Interviewer: The starting design is this 65-residue minibinder: SDLDEVEERIEFLRSQLEEYGEEDLVFFFSLPVGGRTYNFMVIYEGGEDPEKVIKEVEDAFLSVL

Its target is a MaoC domain dehydratase from Sphingomonadaceae: MGLYYDEMEVGQEWISPGRTVTDYDILAFATLTSDMNPIHVDHEYCKTTPFGAPIAHGFLIASLAAGFGARMGIAEGTIVANLGISWRFQNPVKAGDTIHLVMSVKEKRPSKSRPGEGIIIRTYDVKNQRGETCAIGEVAATFKCKPTD

Here is the predicted structure of the unmutated complex.
Amino acid sequence: MGLYYDEMEVGQEWISPGRTVTDYDILAFATLTSDMNPIHVDHEYCKTTPFGAPIAHGFLIASLAAGFGARMGIAEGTIVANLGISWRFQNPVKAGDTIHLVMSVKEKRPSKSRPGEGIIIRTYDVKNQRGETCAIGEVAATFKCKPTD
Amino acid sequence: SDLDEVEERIEFLRSQLEEYGEEDLVFFFSLPVGGRTYNFMVIYEGGEDPEKVIKEVEDAFLSVL
């Protein structure tokens, strides 16, 4: 069982293990989504870009972040409804970069629409091996309040 | 209520645009209405009029009620 609304505090933080992003990851995502923009898949084209190599799709990084978050288990059985998520994409990720998630509680408040639940806004900060933010998101969802006796 | 669900999501959108409205943003919203869930994606270009964007999104949410 994950954490109840009452068990999370503003400023609380979780840090995932690292995961190296590979050329395979980028190509698999490109084929899955049909986003074959040369900036992601064409190595010769990318020799002429400021990056010098293909970069990962922003949505690939966001998807990996969701996976890191899910593996932490803090929302298992206690998250009820997603309200929404925002994403901002900053430093590009190349094959060979290692990323991890720093997930934190930014805000908590009671839910107007869902008695017995509270709204938690979590920050998802995806960092590379140099400590730079590659993608940063905010996830708003409701969590069960802890049962009373 | 369905209107409270809309309001909570609009409050989230507004807070994000107040804080990050000069940045490009992508939003995903899940809105439950009568046992269905409607999913919305919002693409926001930094510097757009936030009140115009909020009105457009609110109108879209209300359209499925």
């Amino acid at each position: 069982m994950g954490l109840y609304y009452d068990e999370m505090e503003v400023g609380q933080e979780w840090i995932s293990p690292g995961r190296t992003v590979t050329d395979y990851d980028i190509l698999a995502f490109a084929t899955l989504t049909s986003d074959m923009n040369p900036i992601h898949v064409d190595h010769e084209y990318c020799k002429t870009t400021p990056f010098g190599a293909p970069i990962a799709h922003g949505f690939l990084i966001a998807s990996l972040a969701a996976g890191f978050g899910a593996r932490m288990g803090i929302a298992e059985g206690t998250i009820v409804a997603n309200l929404g998520i925002s994403w901002r994409f900053q430093n590009p990720v190349k094959a060979g970069d290692t990323i991890h998630l720093v997930m934190s509680v930014k805000e908590k408040r009671p839910s107007k629409s869902r008695p017995g639940e509270g709204i938690i806004i979590r920050t998802y900060d995806v960092k590379n091996q140099r400590g730079e933010t590659c993608a940063i998101g905010e996830v708003a969802a409701t969590f069960k309040c802890k049962p009373t006796d | 209520s369905d209107l409270d669900e809309v309001e909570e999501r609009i409050e989230f959108l507004r807070s994000q645009l107040e804080e990050y409205g000069e940045e490009d943003l992508v939003f995903f919203f899940s809105l439950p209405v009568g046992g269905r869930t409607y999913n919305f994606m919002v693409i926001y270009e930094g510097g757009e009029d936030p009140e115009k964007v909020i009105k457009e999104v609110e109108d879209a949410f209300l359209s499925v009620l």

How does the binder sit?

Designer: Its first strand pairs with the target's strand through backbone hydrogen bonds to L83, I85 and W87. Its first helix lies across the target's sheet, with an acidic end against the target's K112, S113 and R114. All structures and outcomes here are predicted, not measured.

Interviewer: What do D24Y and K52A do to the interaction?

Designer: They are predicted to tighten it, so this mutant becomes the working design. Loop position 24 only grazes target W87 and R88 either way, and position 52, in the second helix, has no lasting target contact. The contacts don't explain the gain.

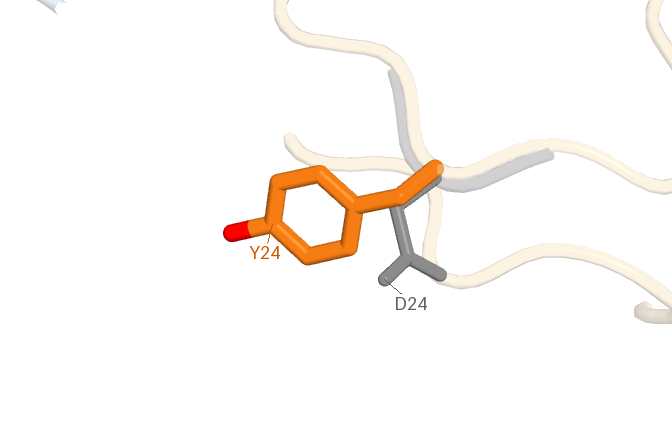
D24Y, with no target residue close enough to draw; close-ups show old side chains gray, new ones orange and target residues blue. Dashes in these pictures mark polar contacts in a single prediction; the discussion ignores those that don't recur across predictions.

Interviewer: Do D4T and R9E undermine the working design?

Designer: No, the mutant keeps pace in the prediction, but isn't adopted. In the first helix, T4 still rests on target S113. E9 still packs against target L83 but loses arginine's hydrogen bond to the N82 backbone. Binder F28 gains contact with target W87, perhaps offsetting losses at binder E5 and S30.

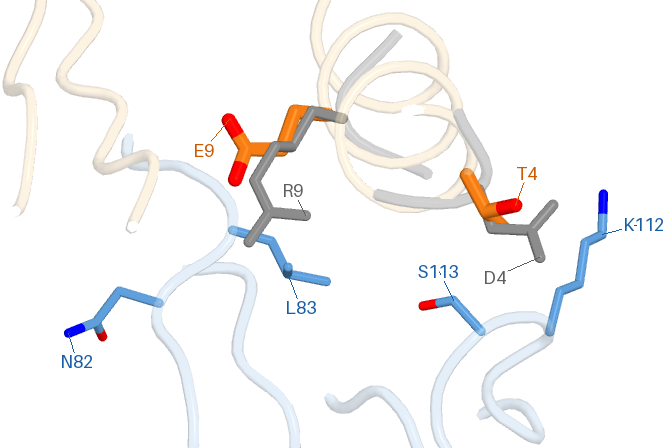
R9E and D4T with target N82, L83, K112 and S113.

Interviewer: With E23Y and P32K, is binding increased, decreased or unchanged?

Designer: Sharply decreased in the prediction, with no reliable placement. Loop residue E23 forms a salt bridge with target R88, which neutral tyrosine cannot. Lysine at 32 may also bring positive charge near target R114, which the proline brushes.

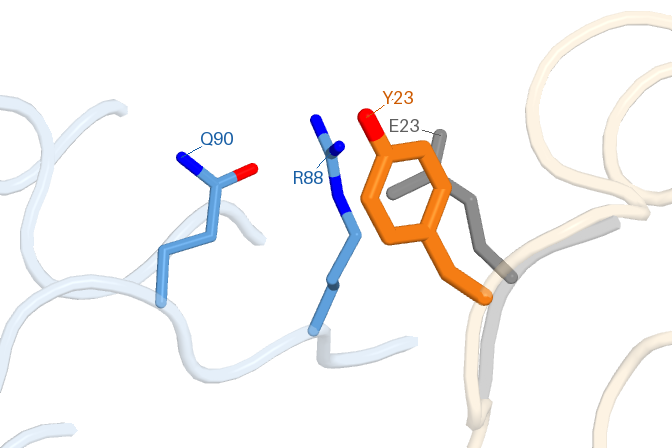
E23Y with target R88 and Q90.

Interviewer: Are D4N and E11N neutral changes?

Designer: No, they are predicted to be detrimental. N4 still touches target S113, while position 11 loses a faint contact with target R109. Removing acids beside a basic patch plausibly weakens the attraction.

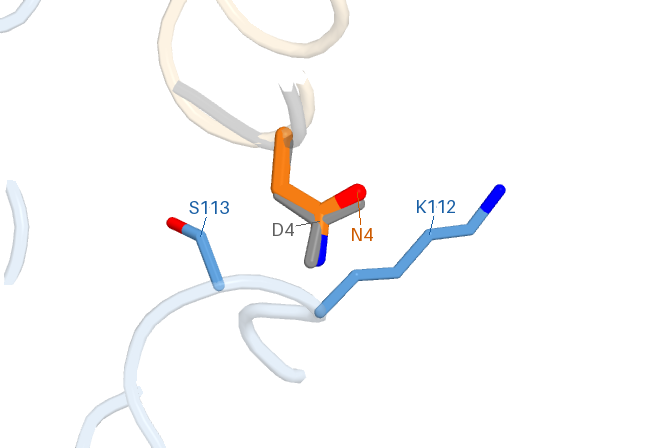
D4N with target K112 and S113.

Interviewer: Do Y24D and G34R damage binding?

Designer: They don't; predicted binding improves, and both are carried forward. Position 24 remains peripheral and loop position 34 has no steady target contact, so the reason is unclear. Evidently, tyrosine at 24 isn't required.

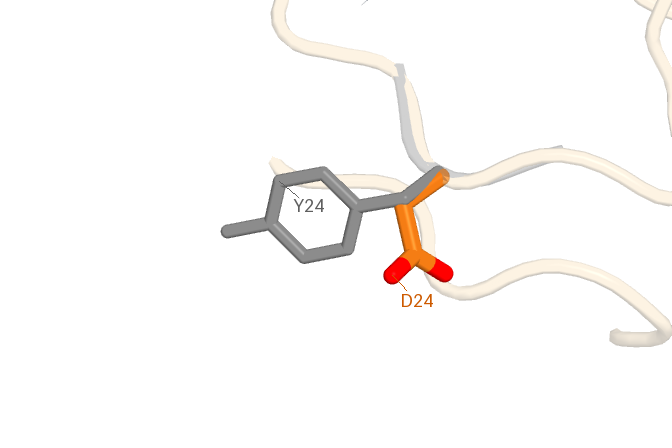
Y24D, with no target residue close enough to draw.

Interviewer: Is the R9P and F12A mutant an improvement or a regression?

Designer: A large predicted regression, with no dependable pose. F12 covers target G84, I85, I121, E138 and A140, a surface alanine is too small to fill. Proline also removes R9's hydrogen-bonding side chain and probably distorts the helix.

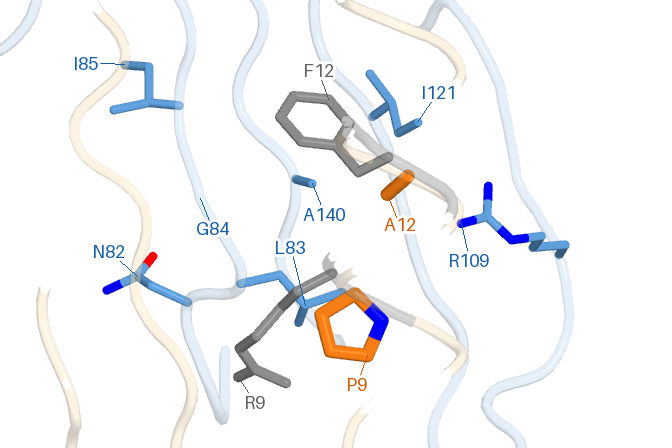
F12A and R9P overlaid on the earlier pose, with target residues including N82, L83, I85 and I121.

Interviewer: What happens with D24P and F27V?

Designer: The modelled interaction loosens greatly. Strand position 27 still touches target S86, and position 24 loses only its glancing contact with target W87, which explains little. Proline may strain the loop, or valine may leave a gap in the binder's packing.

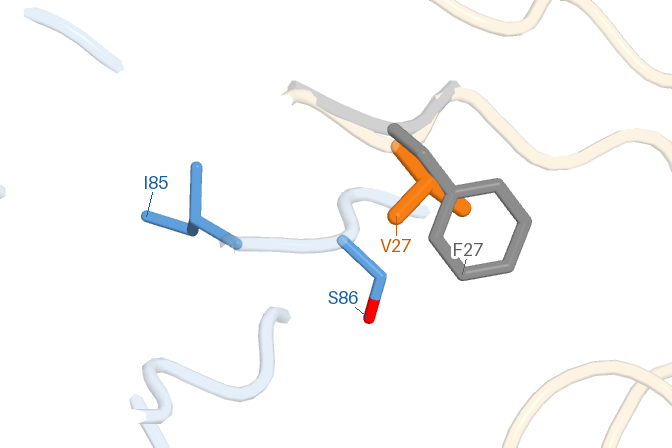
F27V with target I85 and S86.

Interviewer: Do F12Y and F27A build on the working design or undermine it?

Designer: They are predicted to undermine it badly. Y12 gains hydrogen bonds to the backbone of target S86 and E138 but stops packing against I85. A27 still touches target S86, while binder S30 loses its pairing with target L83. The added hydroxyl or the missing ring at 27 may shift the fit.

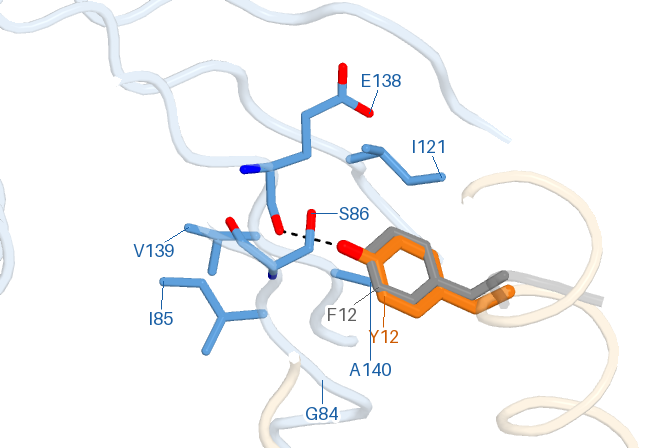
F12Y with target residues including I85, S86, I121 and E138.

Interviewer: How would you classify binding with D4L and P32Y?

Designer: As greatly decreased, by the prediction. L4 still meets target S113, and Y32 gains packing on target A81 and a hydrogen bond to the N82 backbone. But binder E7 loses its salt bridge to target K112, so the new contacts may come at the helix's expense.

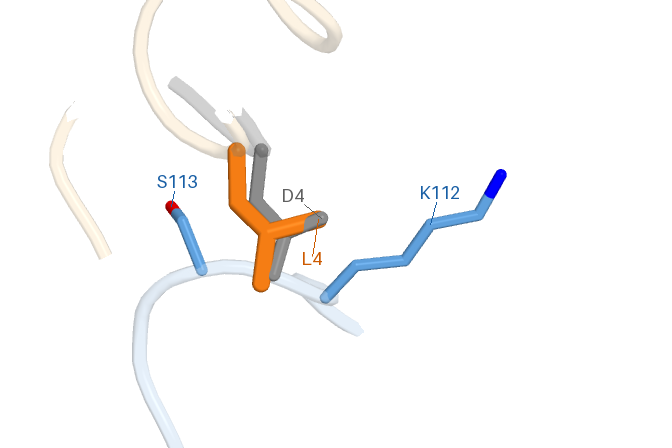
D4L with target K112 and S113.

Interviewer: Are L25Y and F28W neutral?

Designer: No, the prediction is strongly detrimental and the placement uncertain. Both lie on the pairing strand, L25 against target R88 and F28 against target F59 and I85. Larger side chains may crowd the strands apart.

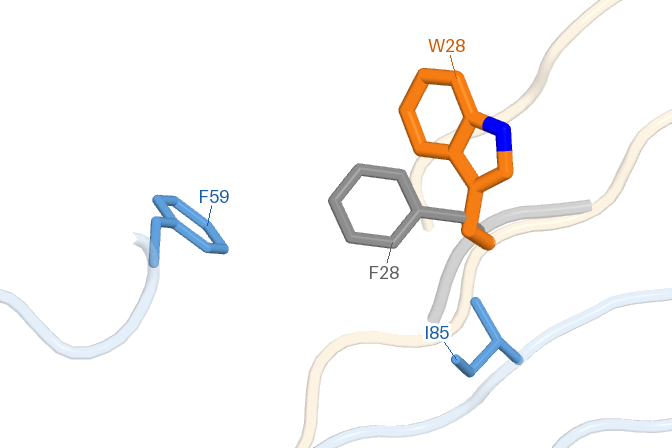
F28W overlaid on the earlier pose, with target F59 and I85.

Interviewer: Is there any damage from E23D and S30E?

Designer: Yes, predicted binding suffers severely, and no trustworthy pose emerges. Aspartate keeps the charge but may fall short of target R88. Glutamate at 30 adds bulk and charge where the backbone pairs with target L83.

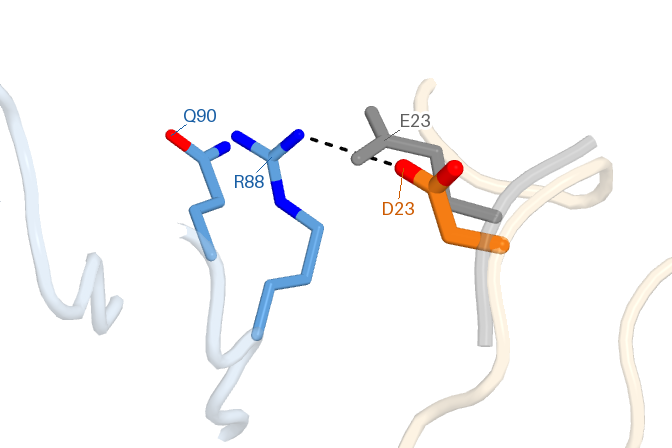
E23D with target R88 and Q90.

Interviewer: Are E11D and Q16N an improvement or a regression?

Designer: A predicted improvement, and both join the working design. E11, here salt-bridged to target K112, becomes an aspartate that only skims target R109. N16 keeps the hydrogen bonds to target S86 and E138, though it and binder Y20 stop packing on E138. Binder F12 now also reaches target S86, so shorter side chains may let the helix settle differently.

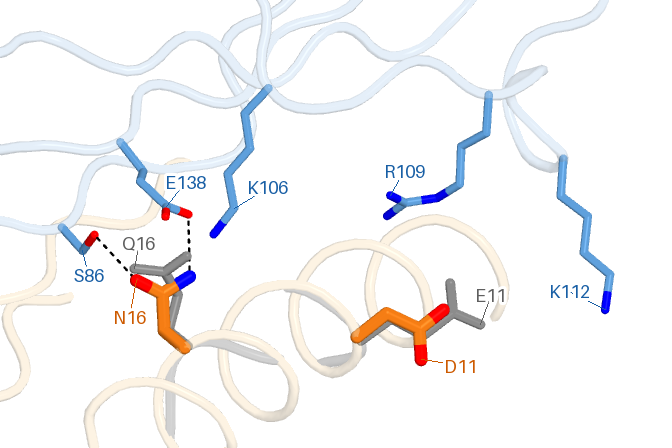
Q16N and E11D with target S86, K106, R109, K112 and E138.

Interviewer: What do Y20R and E23S do?

Designer: They loosen the predicted interaction drastically, leaving the pose unresolved. Y20, on the first helix, packs against target R88 and hydrogen-bonds to K106 and E138. Arginine would put positive charge beside R88 just as serine removes its salt-bridge partner.

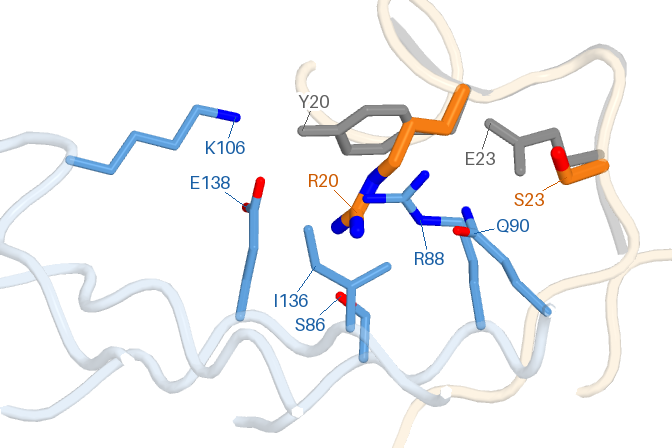
Y20R and E23S overlaid on the earlier pose, with target residues including R88, K106 and E138.

Interviewer: Do F12R and E19L undermine the working design?

Designer: Yes, heavily; the prediction finds no convincing placement. Arginine puts a charge on the largely nonpolar patch that F12 covers. Leucine removes E19's salt bridge to target K106, along with its possible repulsion from target E138.

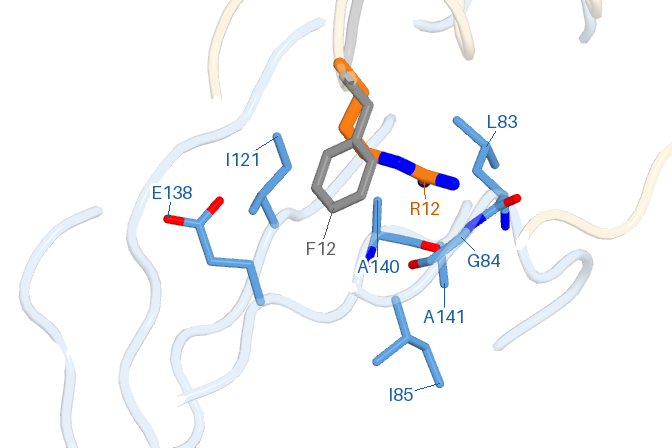
F12R overlaid on the earlier pose, with target residues including I85, I121 and A140.

Interviewer: Is binding increased, decreased or unchanged with Y20N and E56A?

Designer: Decreased, as modelled. N20 touches and hydrogen-bonds to target R88 but loses the bonds to K106 and E138. That is the likelier cause, since position 56 has no regular target contact.

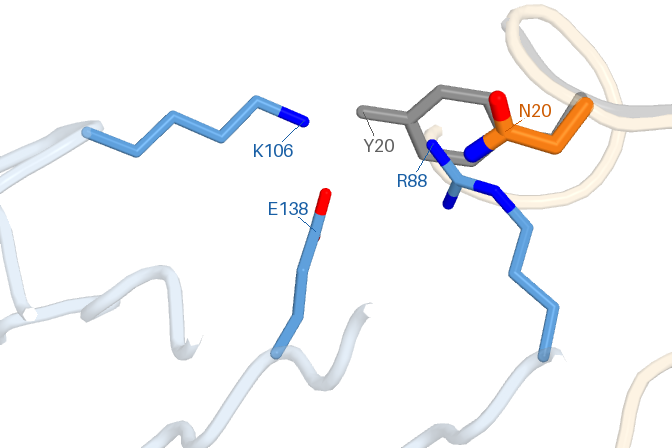
Y20N with target R88, K106 and E138.

Interviewer: Are E19G and Y20L neutral?

Designer: No, they are predicted to be very detrimental. The mutant loses the salt bridge and hydrogen bonds to target K106 and E138, and L20 scarcely reaches target R88. Glycine may also loosen the helix.

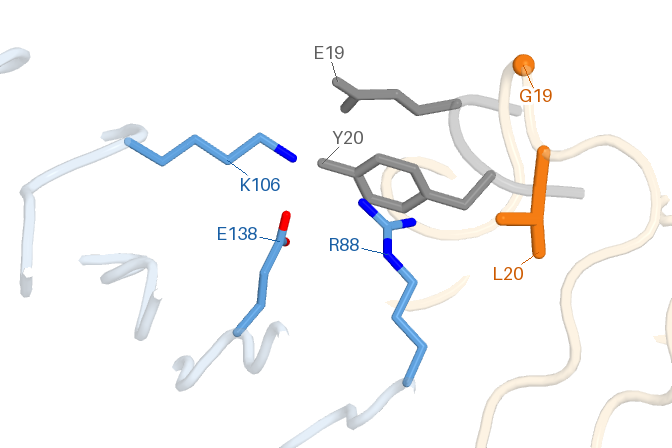
Y20L and E19G with target R88, K106 and E138.

Interviewer: Do L25I and E45K damage binding?

Designer: They don't; predicted binding improves, and the working design takes both. I25 packs against target R88 as leucine does, and loop position 45 makes no sustained target contact. Branched isoleucine suits a strand, but the contacts don't single out either mutation.

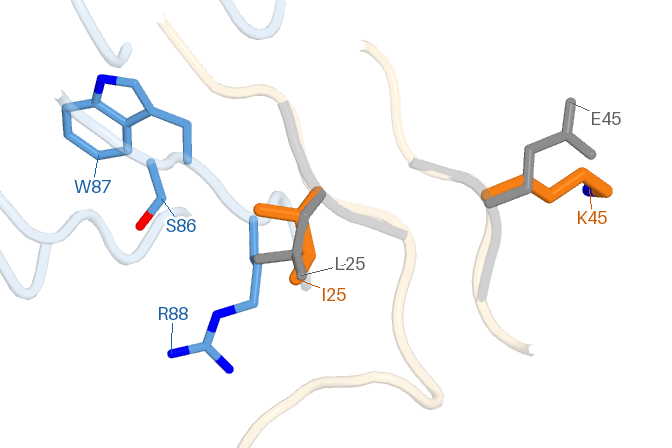
L25I and E45K with target S86, W87 and R88.

Interviewer: Is the E5D and E23Y mutant an improvement or a regression?

Designer: A predicted regression. D5 hydrogen-bonds to target S113 but loses the salt bridge to R114. Y23 lies against target R88 without pairing charges. Both losses plausibly matter, though tyrosine at 23 evidently doesn't abolish the pose by itself.

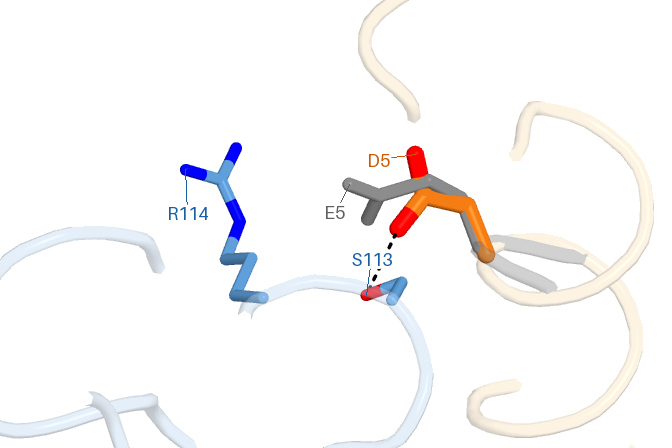
E5D with target S113 and R114.

Interviewer: What do E19Y and Y20F do to the interaction?

Designer: They are predicted to loosen it. Y19 loses the salt bridge to target K106 and finds no steady replacement. F20 still packs on target R88 but lacks the hydroxyl that bonds to K106 and E138, suggesting that packing alone isn't enough.

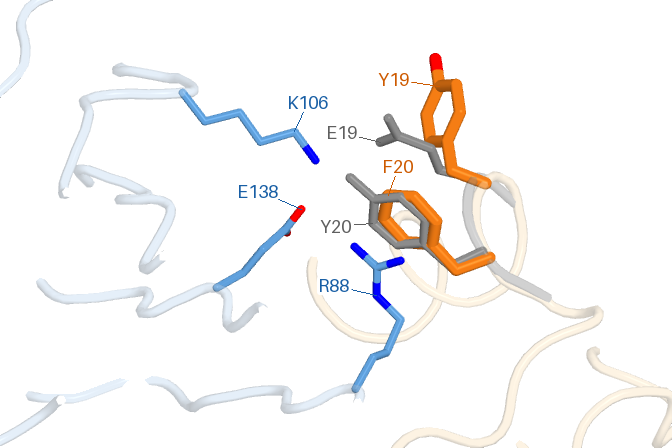
Y20F and E19Y with target R88, K106 and E138.

Interviewer: Which design comes out best?

Designer: The one carrying E11D, Q16N, L25I, G34R, E45K and K52A, predicted to bind far better than the start, with a confidently modelled interface: SDLDEVEERIDFLRSNLEEYGEEDIVFFFSLPVRGRTYNFMVIYKGGEDPEAVIKEVEDAFLSVL

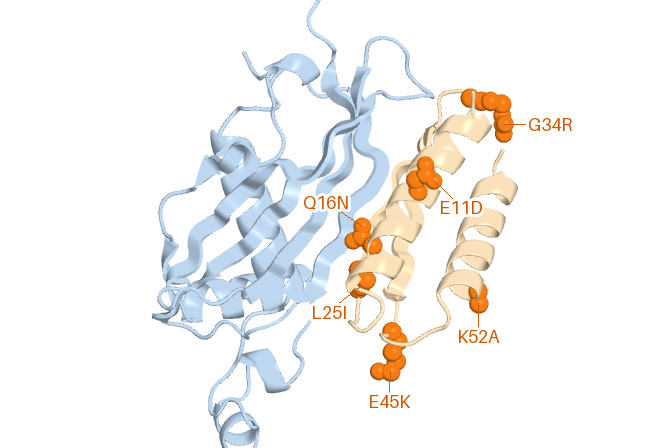
The final complex, with the target pale blue, the binder pale orange and changed side chains as orange spheres.

Interviewer: What does this target want from a binder?

Designer: The mutations come in pairs, so individual preferences are inferences. The predictions favor a strand whose backbone at 26, 28 and 30 pairs with target W87, I85 and L83, with isoleucine at 25 and phenylalanines at 27 and 28. On the helix, they favor phenylalanine at 12 over the nonpolar patch, asparagine at 16 bonding to target S86 and E138, and tyrosine at 20 linking target K106 and E138.

They also favor acidic side chains at binder 4, 5, 7 and 8 along the target's S111 to R114 loop, with glutamates at 19 and 23 facing target K106 and R88. Avoid replacing F12 or Y20, removing those acids, crowding the pairing strand, or adding proline to the helix or the loop before that strand.